The target is a carboxymuconolactone decarboxylase family protein from Mycobacteroides chelonae.

Target sequence: MGRHNIFAVLANHPDLLQQWMQFTGHILVGSSLPARERELVILRTGWLCRSEYEFGQHRVLGRHAGLTEHDIVWITEAEVGSGWSERDRILLLVTDQLVTEHQLSDTLWKALSTGWSLHQVMDIVFTVGQYVLVSTALNTFQVPLDEGLEGFSA

Starting binder sequence: SKKKVIILLIKIYDIMEYLLIQEDEAEEEKEEFREKYGNGFNFSNMSEEELDEELEKIDEYIEENGIDVDDDEIEEMLN

Structure prediction before any mutation:
Amino acid sequence: MGRHNIFAVLANHPDLLQQWMQFTGHILVGSSLPARERELVILRTGWLCRSEYEFGQHRVLGRHAGLTEHDIVWITEAEVGSGWSERDRILLLVTDQLVTEHQLSDTLWKALSTGWSLHQVMDIVFTVGQYVLVSTALNTFQVPLDEGLEGFSA
Amino acid sequence: SKKKVIILLIKIYDIMEYLLIQEDEAEEEKEEFREKYGNGFNFSNMSEEELDEELEKIDEYIEENGIDVDDDEIEEMLN
Repeated sequence: MGRHNIFAVLANHPDLLQQWMQFTGHILVGSSLPARERELVILRTGWLCRSEYEFGQHRVLGRHAGLTEHDIVWITEAEVGSGWSERDRILLLVTDQLVTEHQLSDTLWKALSTGWSLHQVMDIVFTVGQYVLVSTALNTFQVPLDEGLEGFSA
Repeated sequence: SKKKVIILLIKIYDIMEYLLIQEDEAEEEKEEFREKYGNGFNFSNMSEEELDEELEKIDEYIEENGIDVDDDEIEEMLN
């Protein structure tokens, strides 16, 4: 991974960078989510927010976390298809609703809270929120994709 | 200084990415990383001596594990 263009931008505001990195550490390393589920949520969020930077970075992390290239292509489909396991489907639908509606319907809340622990539910919600924040910053500041990485096109 | 704090944060992030792409054999190292940094990367209250000591430990870890860190790029970011 070497180069991180987002850090070059955020270094203009060192106090912000410090605080942002603390929370990012929790989301990426300290989370109660298995790595595969974490990356599924992050990639779907980046796609919905149209951040090539976020998607490109997490395509690599997602492959190492157990997402296949086929999974990554499916994450970019407008509809959450029936080929996903029920557990993955719930995560994708939850992600979609959080990004578009900023809340969960009773049906998705029940599905999520039945299948995941309280800590996992909170980590899912905050992971989506974190990557909406990150995608917004990357897009607004026009942060270029890191050298050697591919965005939506693999 | 703020410069040293930022250098530490960037290098810790590089270690984090390294650990996230490691296979199952890194589970103990991931746990140790989480215990040390999972609740705080707050170096702003450290003395310059403490920051130097932490940087030395981080640089040694990076070297020992062959982690891809470009010191010249980090310096460029901070200028």

All structures here are computed, and every change in binding is a prediction rather than a measurement.

What does L20P do in the binder's first helix? The mutant ranks worse than the starting design, which remains the baseline. Leu20 rests against the target's Leu28, whereas the proline mutant has no reliable pose. Proline cannot donate a backbone hydrogen bond, so it probably disturbs the helix.

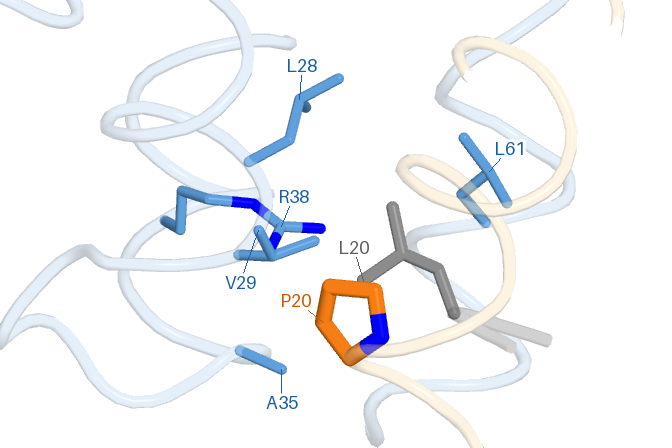
L20P near target Leu28, Val29 and Leu61, with the old side chain gray, the new one orange and target residues blue. Dashes in these pictures mark polar contacts in a single prediction; some don't hold up in repeat predictions, and the text doesn't count them.

How do L9R, F33L and L78Y fare together? They are predicted to destabilize the complex greatly. In the baseline, Leu9 lies against target Gln18 and Met21, Phe33 meets Val29, and Leu78 grazes Ala11. The mutant cannot be placed with confidence. Burying a charge beside Met21 could be costly, but no substitution is tested alone.

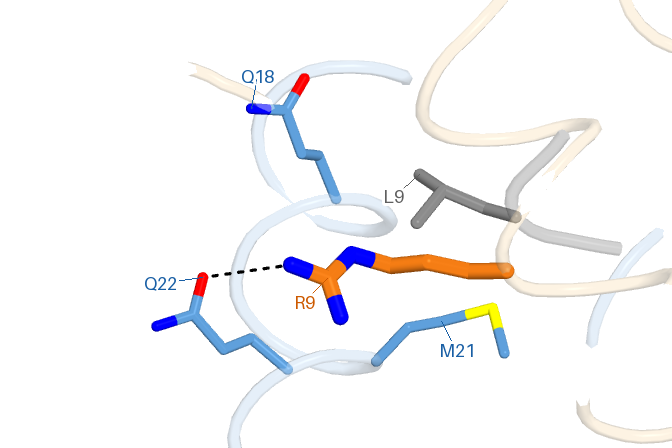
L9R with target Gln18, Met21 and Gln22.

What happens with F41L, in a binder loop? The ranking is essentially unchanged, and the baseline stays. Phe41 covers target Met21 and Gln22; leucine contacts Gln18 and Met21 and forms backbone hydrogen bonds with Gln18 and Gln22. Either hydrophobic side chain seems to serve.

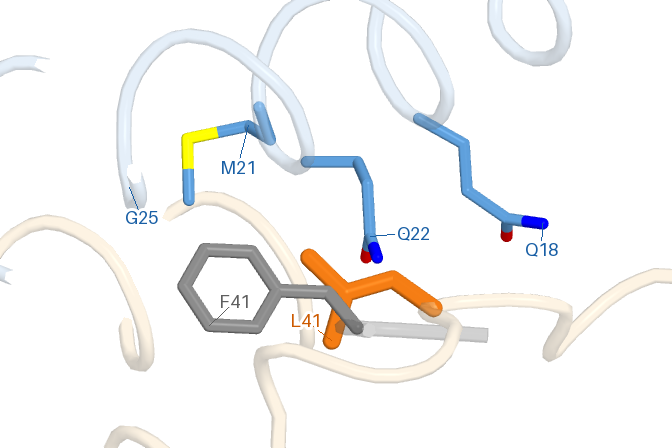
F41L with target Gln18, Met21, Gln22 and Gly25.

What about S44L, in the same loop? It is expected to help, and the mutant becomes the baseline. Serine only brushes target Gln18, while leucine nestles against Pro14, Asp15 and Gln18 and adds a backbone hydrogen bond to Gln18. The binder's first helix gains contacts with target Ala11, Met21 and Gly25, though it loses some with Met1 and His4. The larger nonpolar side chain probably anchors the loop.

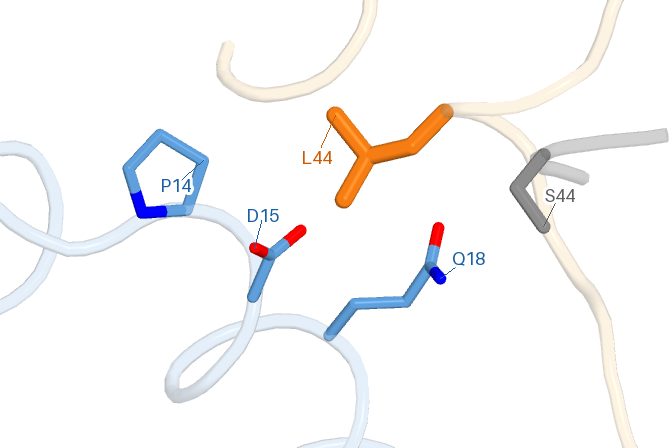
S44L with target Pro14, Asp15 and Gln18.

How does the binder respond to Y13M, N42K and F43T? The predicted effect is strongly negative. Tyr13, in the first helix, sits against target Phe7 and Met21, while loop residues Asn42 and Phe43 hydrogen-bond to Gln18, the latter through a backbone bond. No dependable pose emerges for the mutant. With both regions altered, the cause cannot be singled out.

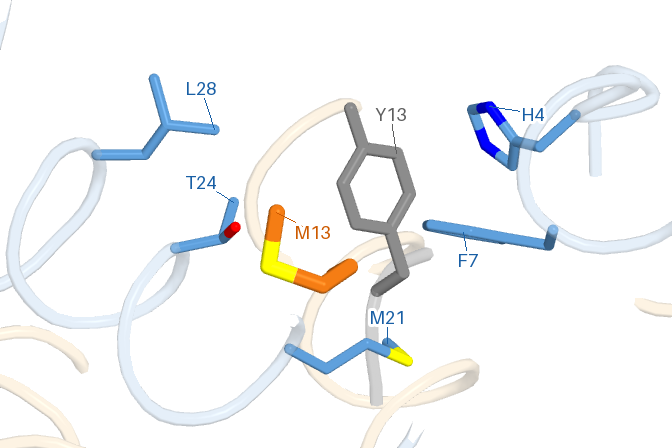
Y13M with target His4, Phe7, Met21, Thr24 and Leu28.

What does an aromatic ring do in L44F? This substitution is computed to be unfavorable. Phenylalanine still touches target Pro14 and Gln18 but lacks leucine's contact with Asp15 and its backbone hydrogen bond. Binder Met16 also leaves target Gly25. The site appears to need a particular shape as well as hydrophobicity.

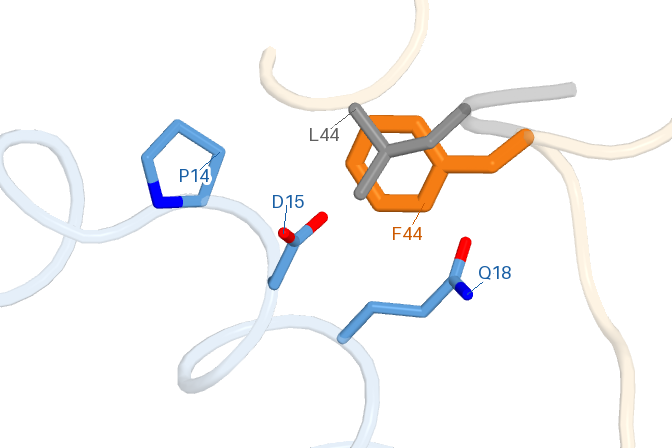
L44F with target Pro14, Asp15 and Gln18.

Does I6V, in the first helix, matter? The mutant ranks about level with the baseline and is not kept. Valine meets the same target residues as isoleucine, Ala11, Pro14 and Leu17, while gains and losses elsewhere seem to cancel. This nonpolar patch apparently accepts either branched side chain.

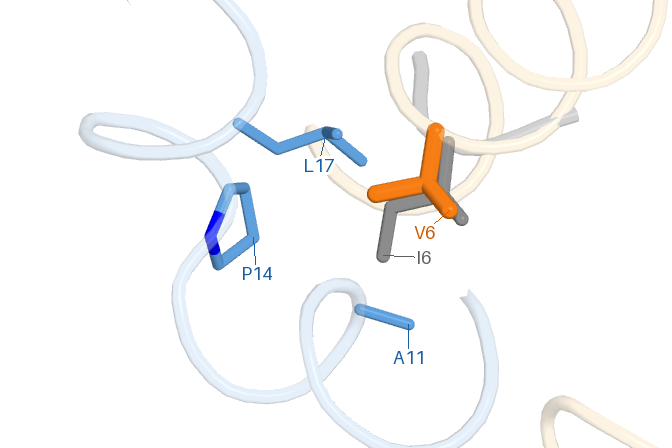
I6V with target Ala11, Pro14 and Leu17.

What follows from combining Y13L, F33V and E73D? The mutant ranks far worse. Leu13 keeps tyrosine's contact with target Phe7 but not with Met21, and Val33, in the second helix, no longer holds Val29. In the fourth helix, Asp73 touches target Met1, where glutamate skimmed Arg3. Binder Leu44 also loses its backbone hydrogen bond. Shrinking two aromatic residues plausibly leaves gaps, though their separate costs are unknown.

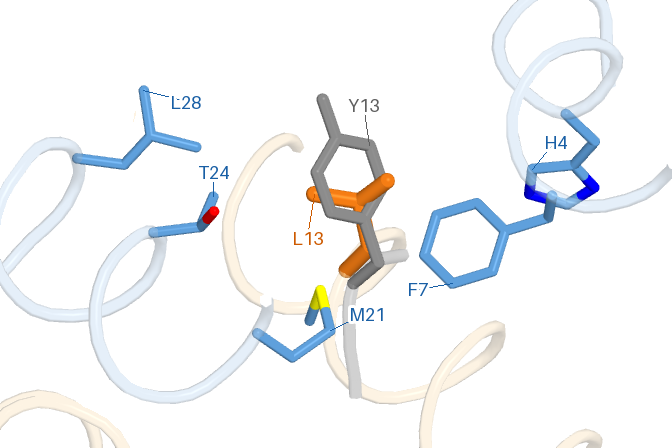
Y13L with target His4, Phe7, Met21, Thr24 and Leu28.

Where do D14S, L44G and D68Y lead? Together they are expected to hurt. Ser14, in the first helix, lacks aspartate's hydrogen bond to target His4, and Gly44 gives up leucine's contacts, hardly reaching Gln18. Loop residue Tyr68 finds target Gly2, where aspartate had no lasting partner, but this seems too little to offset the losses.

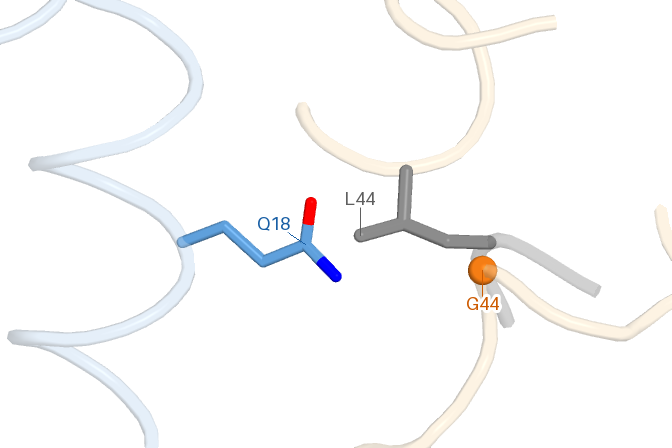
L44G with target Gln18, the old binder laid onto the new pose.

What is the effect of I6V, L20R and D68S? The combination is predicted to destabilize the complex. Val6 keeps its partners, and position 68 has no stable contact before or after. Arg20 still meets target Leu28 and adds a salt bridge to Glu39 and a hydrogen bond to His58, but it leaves Leu61 and approaches the positive Arg38. The binder's second helix loses contacts with target Val29 and Gly30. Since I6V alone is neutral, the arginine is a likely, though unproven, cause.

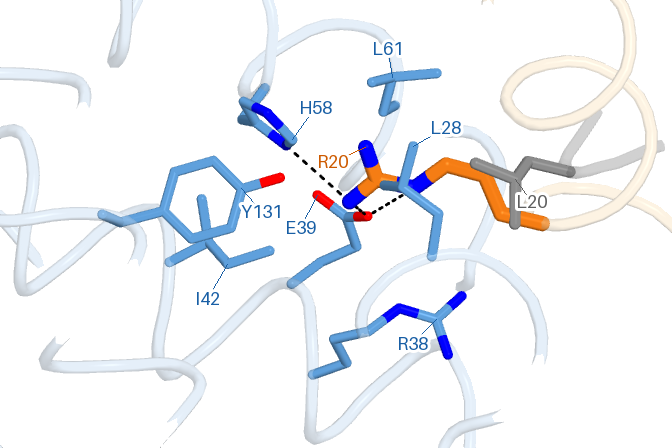
L20R with target Leu28, Arg38, Glu39, His58 and Leu61.

How do Y13G, D14E and E17A, all in the first helix, compare with the baseline? They are computed to be highly unfavorable. Before the change, Tyr13 contacts target Phe7 and Met21, Asp14 hydrogen-bonds to His4, and Glu17 grazes Gln57. Afterward the pose is uncertain. Glycine removes the ring and tends to loosen helices, which could explain much of this, but the other substitutions may contribute.

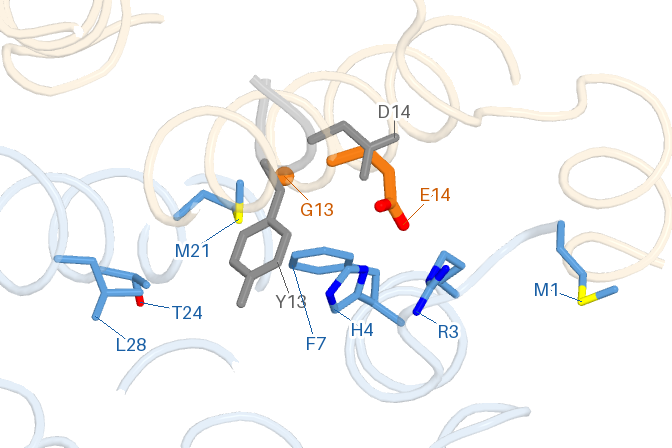
D14E and Y13G with target Arg3, His4, Phe7 and Met21.

What does E23G do in the loop after the first helix? The predicted effect is positive, and the mutant is the new baseline. Neither glutamate nor glycine has a steady contact with the target, so the contacts do not explain the gain. Glycine may ease the turn in the binder's chain.

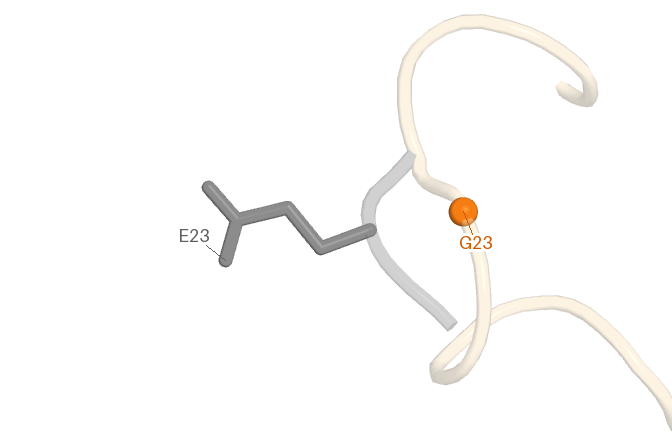
E23G, with no target residue close enough to be drawn.

Does R34K, in the second helix, make a difference? It ranks better and joins the baseline. Arginine touches target Val29 and Gly30 and hydrogen-bonds to the Val29 backbone, whereas lysine keeps only the Gly30 contact. The charge is preserved, and the contacts offer no reason for the improvement.

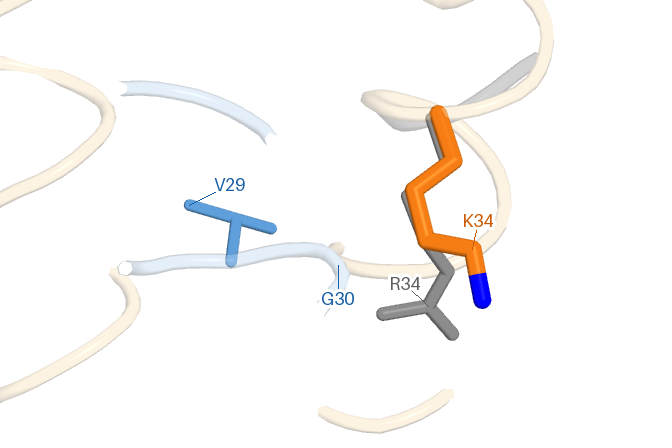
R34K with target Val29 and Gly30.

What comes of D14L? It is expected to hurt. Aspartate hydrogen-bonds to target His4, while leucine merely brushes Met1, Gly2 and His4. A new salt bridge between binder Glu73 and target Arg3 does not appear to compensate. Position 14 probably needs a side chain that can make that hydrogen bond.

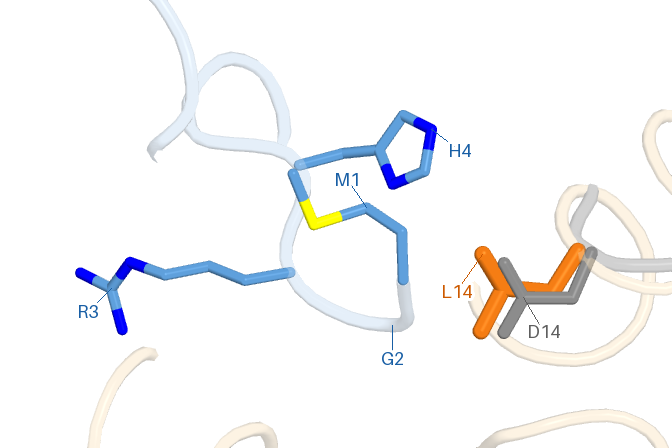
D14L with target Met1, Gly2, Arg3 and His4.

How does K30L behave in the second helix? The mutant ranks far below the baseline. Lys30 leans on target Val29, but leucine finds no lasting partner. The pose shifts, with the binder's first helix losing contacts at target Ala11, Pro14 and Leu17 and gaining others at Asp15, Gln18 and Met21. The cost may lie in this rearrangement more than in the local contact.

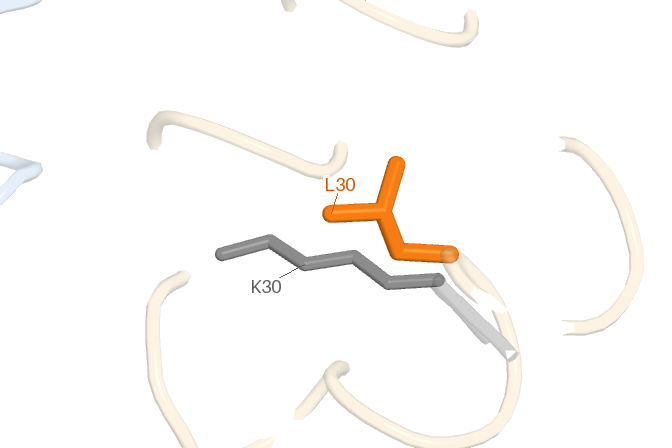
K30L, with the old binder laid onto the new pose and no target residue close enough to be drawn.

What if D14L is joined by E17I and D68E? The predicted effect is negative. Ile17 settles against target Leu61, which glutamate only skims. However, Leu14 again lacks the hydrogen bond to target His4, and Glu68 loses the backbone hydrogen bond that Asp68 makes with Arg3 in this baseline. D14L is unfavorable alone, so it could mask a benefit from the isoleucine.

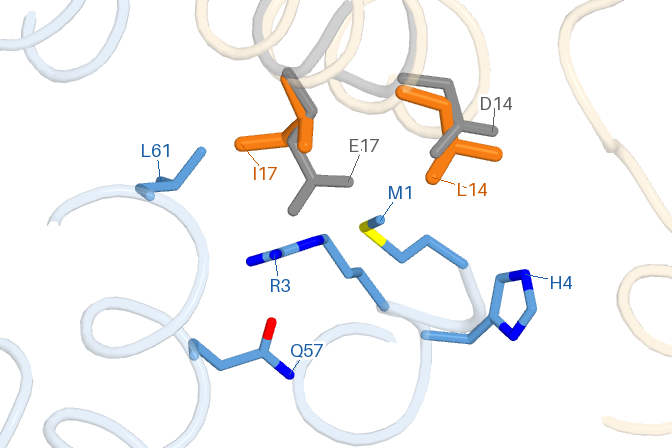
E17I and D14L with target Met1, Arg3, His4, Gln57 and Leu61.

What does the isomer swap L44I do? It is predicted to destabilize the complex severely. Leucine's contacts with target Pro14, Asp15 and Gln18 give way to no stable contact at all, and the binder's first helix trades several partners. Isoleucine branches closer to the backbone, which may prevent the loop from taking the shape that leucine allows.

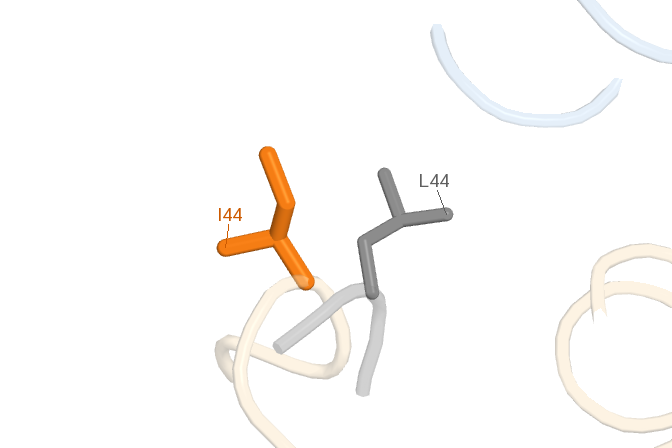
L44I, with the old binder laid onto the new pose and no target residue close enough to be drawn.

How do I6V, E17I and L20V work together? They are computed to be favorable, and all three enter the baseline. Val6 retains target Ala11, Pro14 and Leu17, and Val20 retains Leu28 and Leu61. Ile17 lies against Arg3 and Leu61, where glutamate made only glancing contacts. Binder Asp14, Met16 and Leu19 gain contacts with target Arg3, Thr24 and Val29, respectively. Better nonpolar packing at position 17 is a plausible reason, but no mutant isolates it.

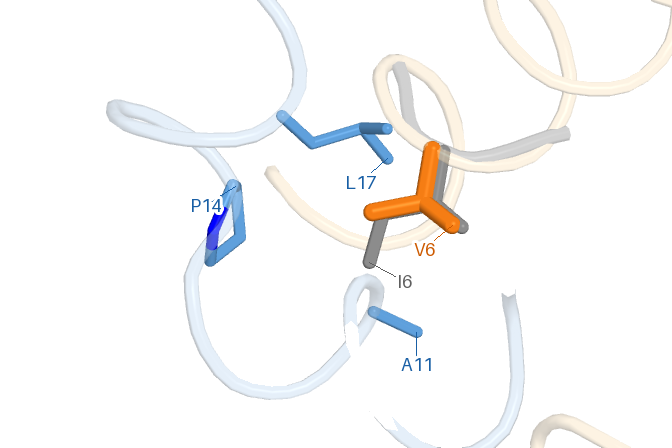
I6V with target Ala11, Pro14 and Leu17.

This mutant is the best design overall. It carries I6V, E17I, L20V, E23G, R34K and S44L, ranks far better than the start, and has a confidently predicted interface.

Final binder sequence: SKKKVVILLIKIYDIMIYLVIQGDEAEEEKEEFKEKYGNGFNFLNMSEEELDEELEKIDEYIEENGIDVDDDEIEEMLN

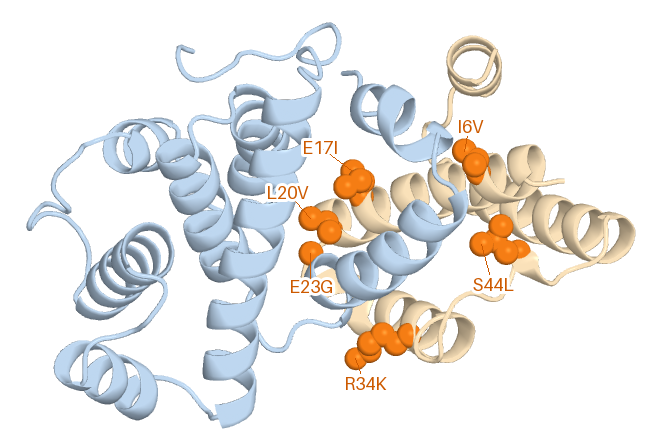
The whole final complex, with the target pale blue, the binder pale orange and side chains that differ from the start as orange spheres.

The predictions favor a binder whose first helix presents a largely nonpolar face. Valine or isoleucine at binder position 6 suits target Ala11, Pro14 and Leu17. Binder Leu9, Ile12, Tyr13 and Met16 surround target Met21, with the tyrosine also reaching Phe7. Branched hydrophobic residues at binder positions 17, 20 and 21 gather around target Leu61, and position 20 also covers Leu28. Binder Asp14 supplies the polar match, pairing with target Arg3 and His4.

Beyond that helix, the predictions favor leucine specifically at binder position 44, against target Pro14, Asp15 and Gln18, and accept phenylalanine or leucine at 41. They favor keeping binder Lys30 and Phe33 beside target Val29, along with Lys34 by target Gly30 and glycine in the loop at binder position 23.

The binder substitutions to avoid, as computed, are proline at 20, leucine at 14 or 30, and phenylalanine or isoleucine at 44. Replacing Tyr13, introducing arginine at 9 or 20, and using glycine at 44 also look risky, although that evidence comes only from combined substitutions.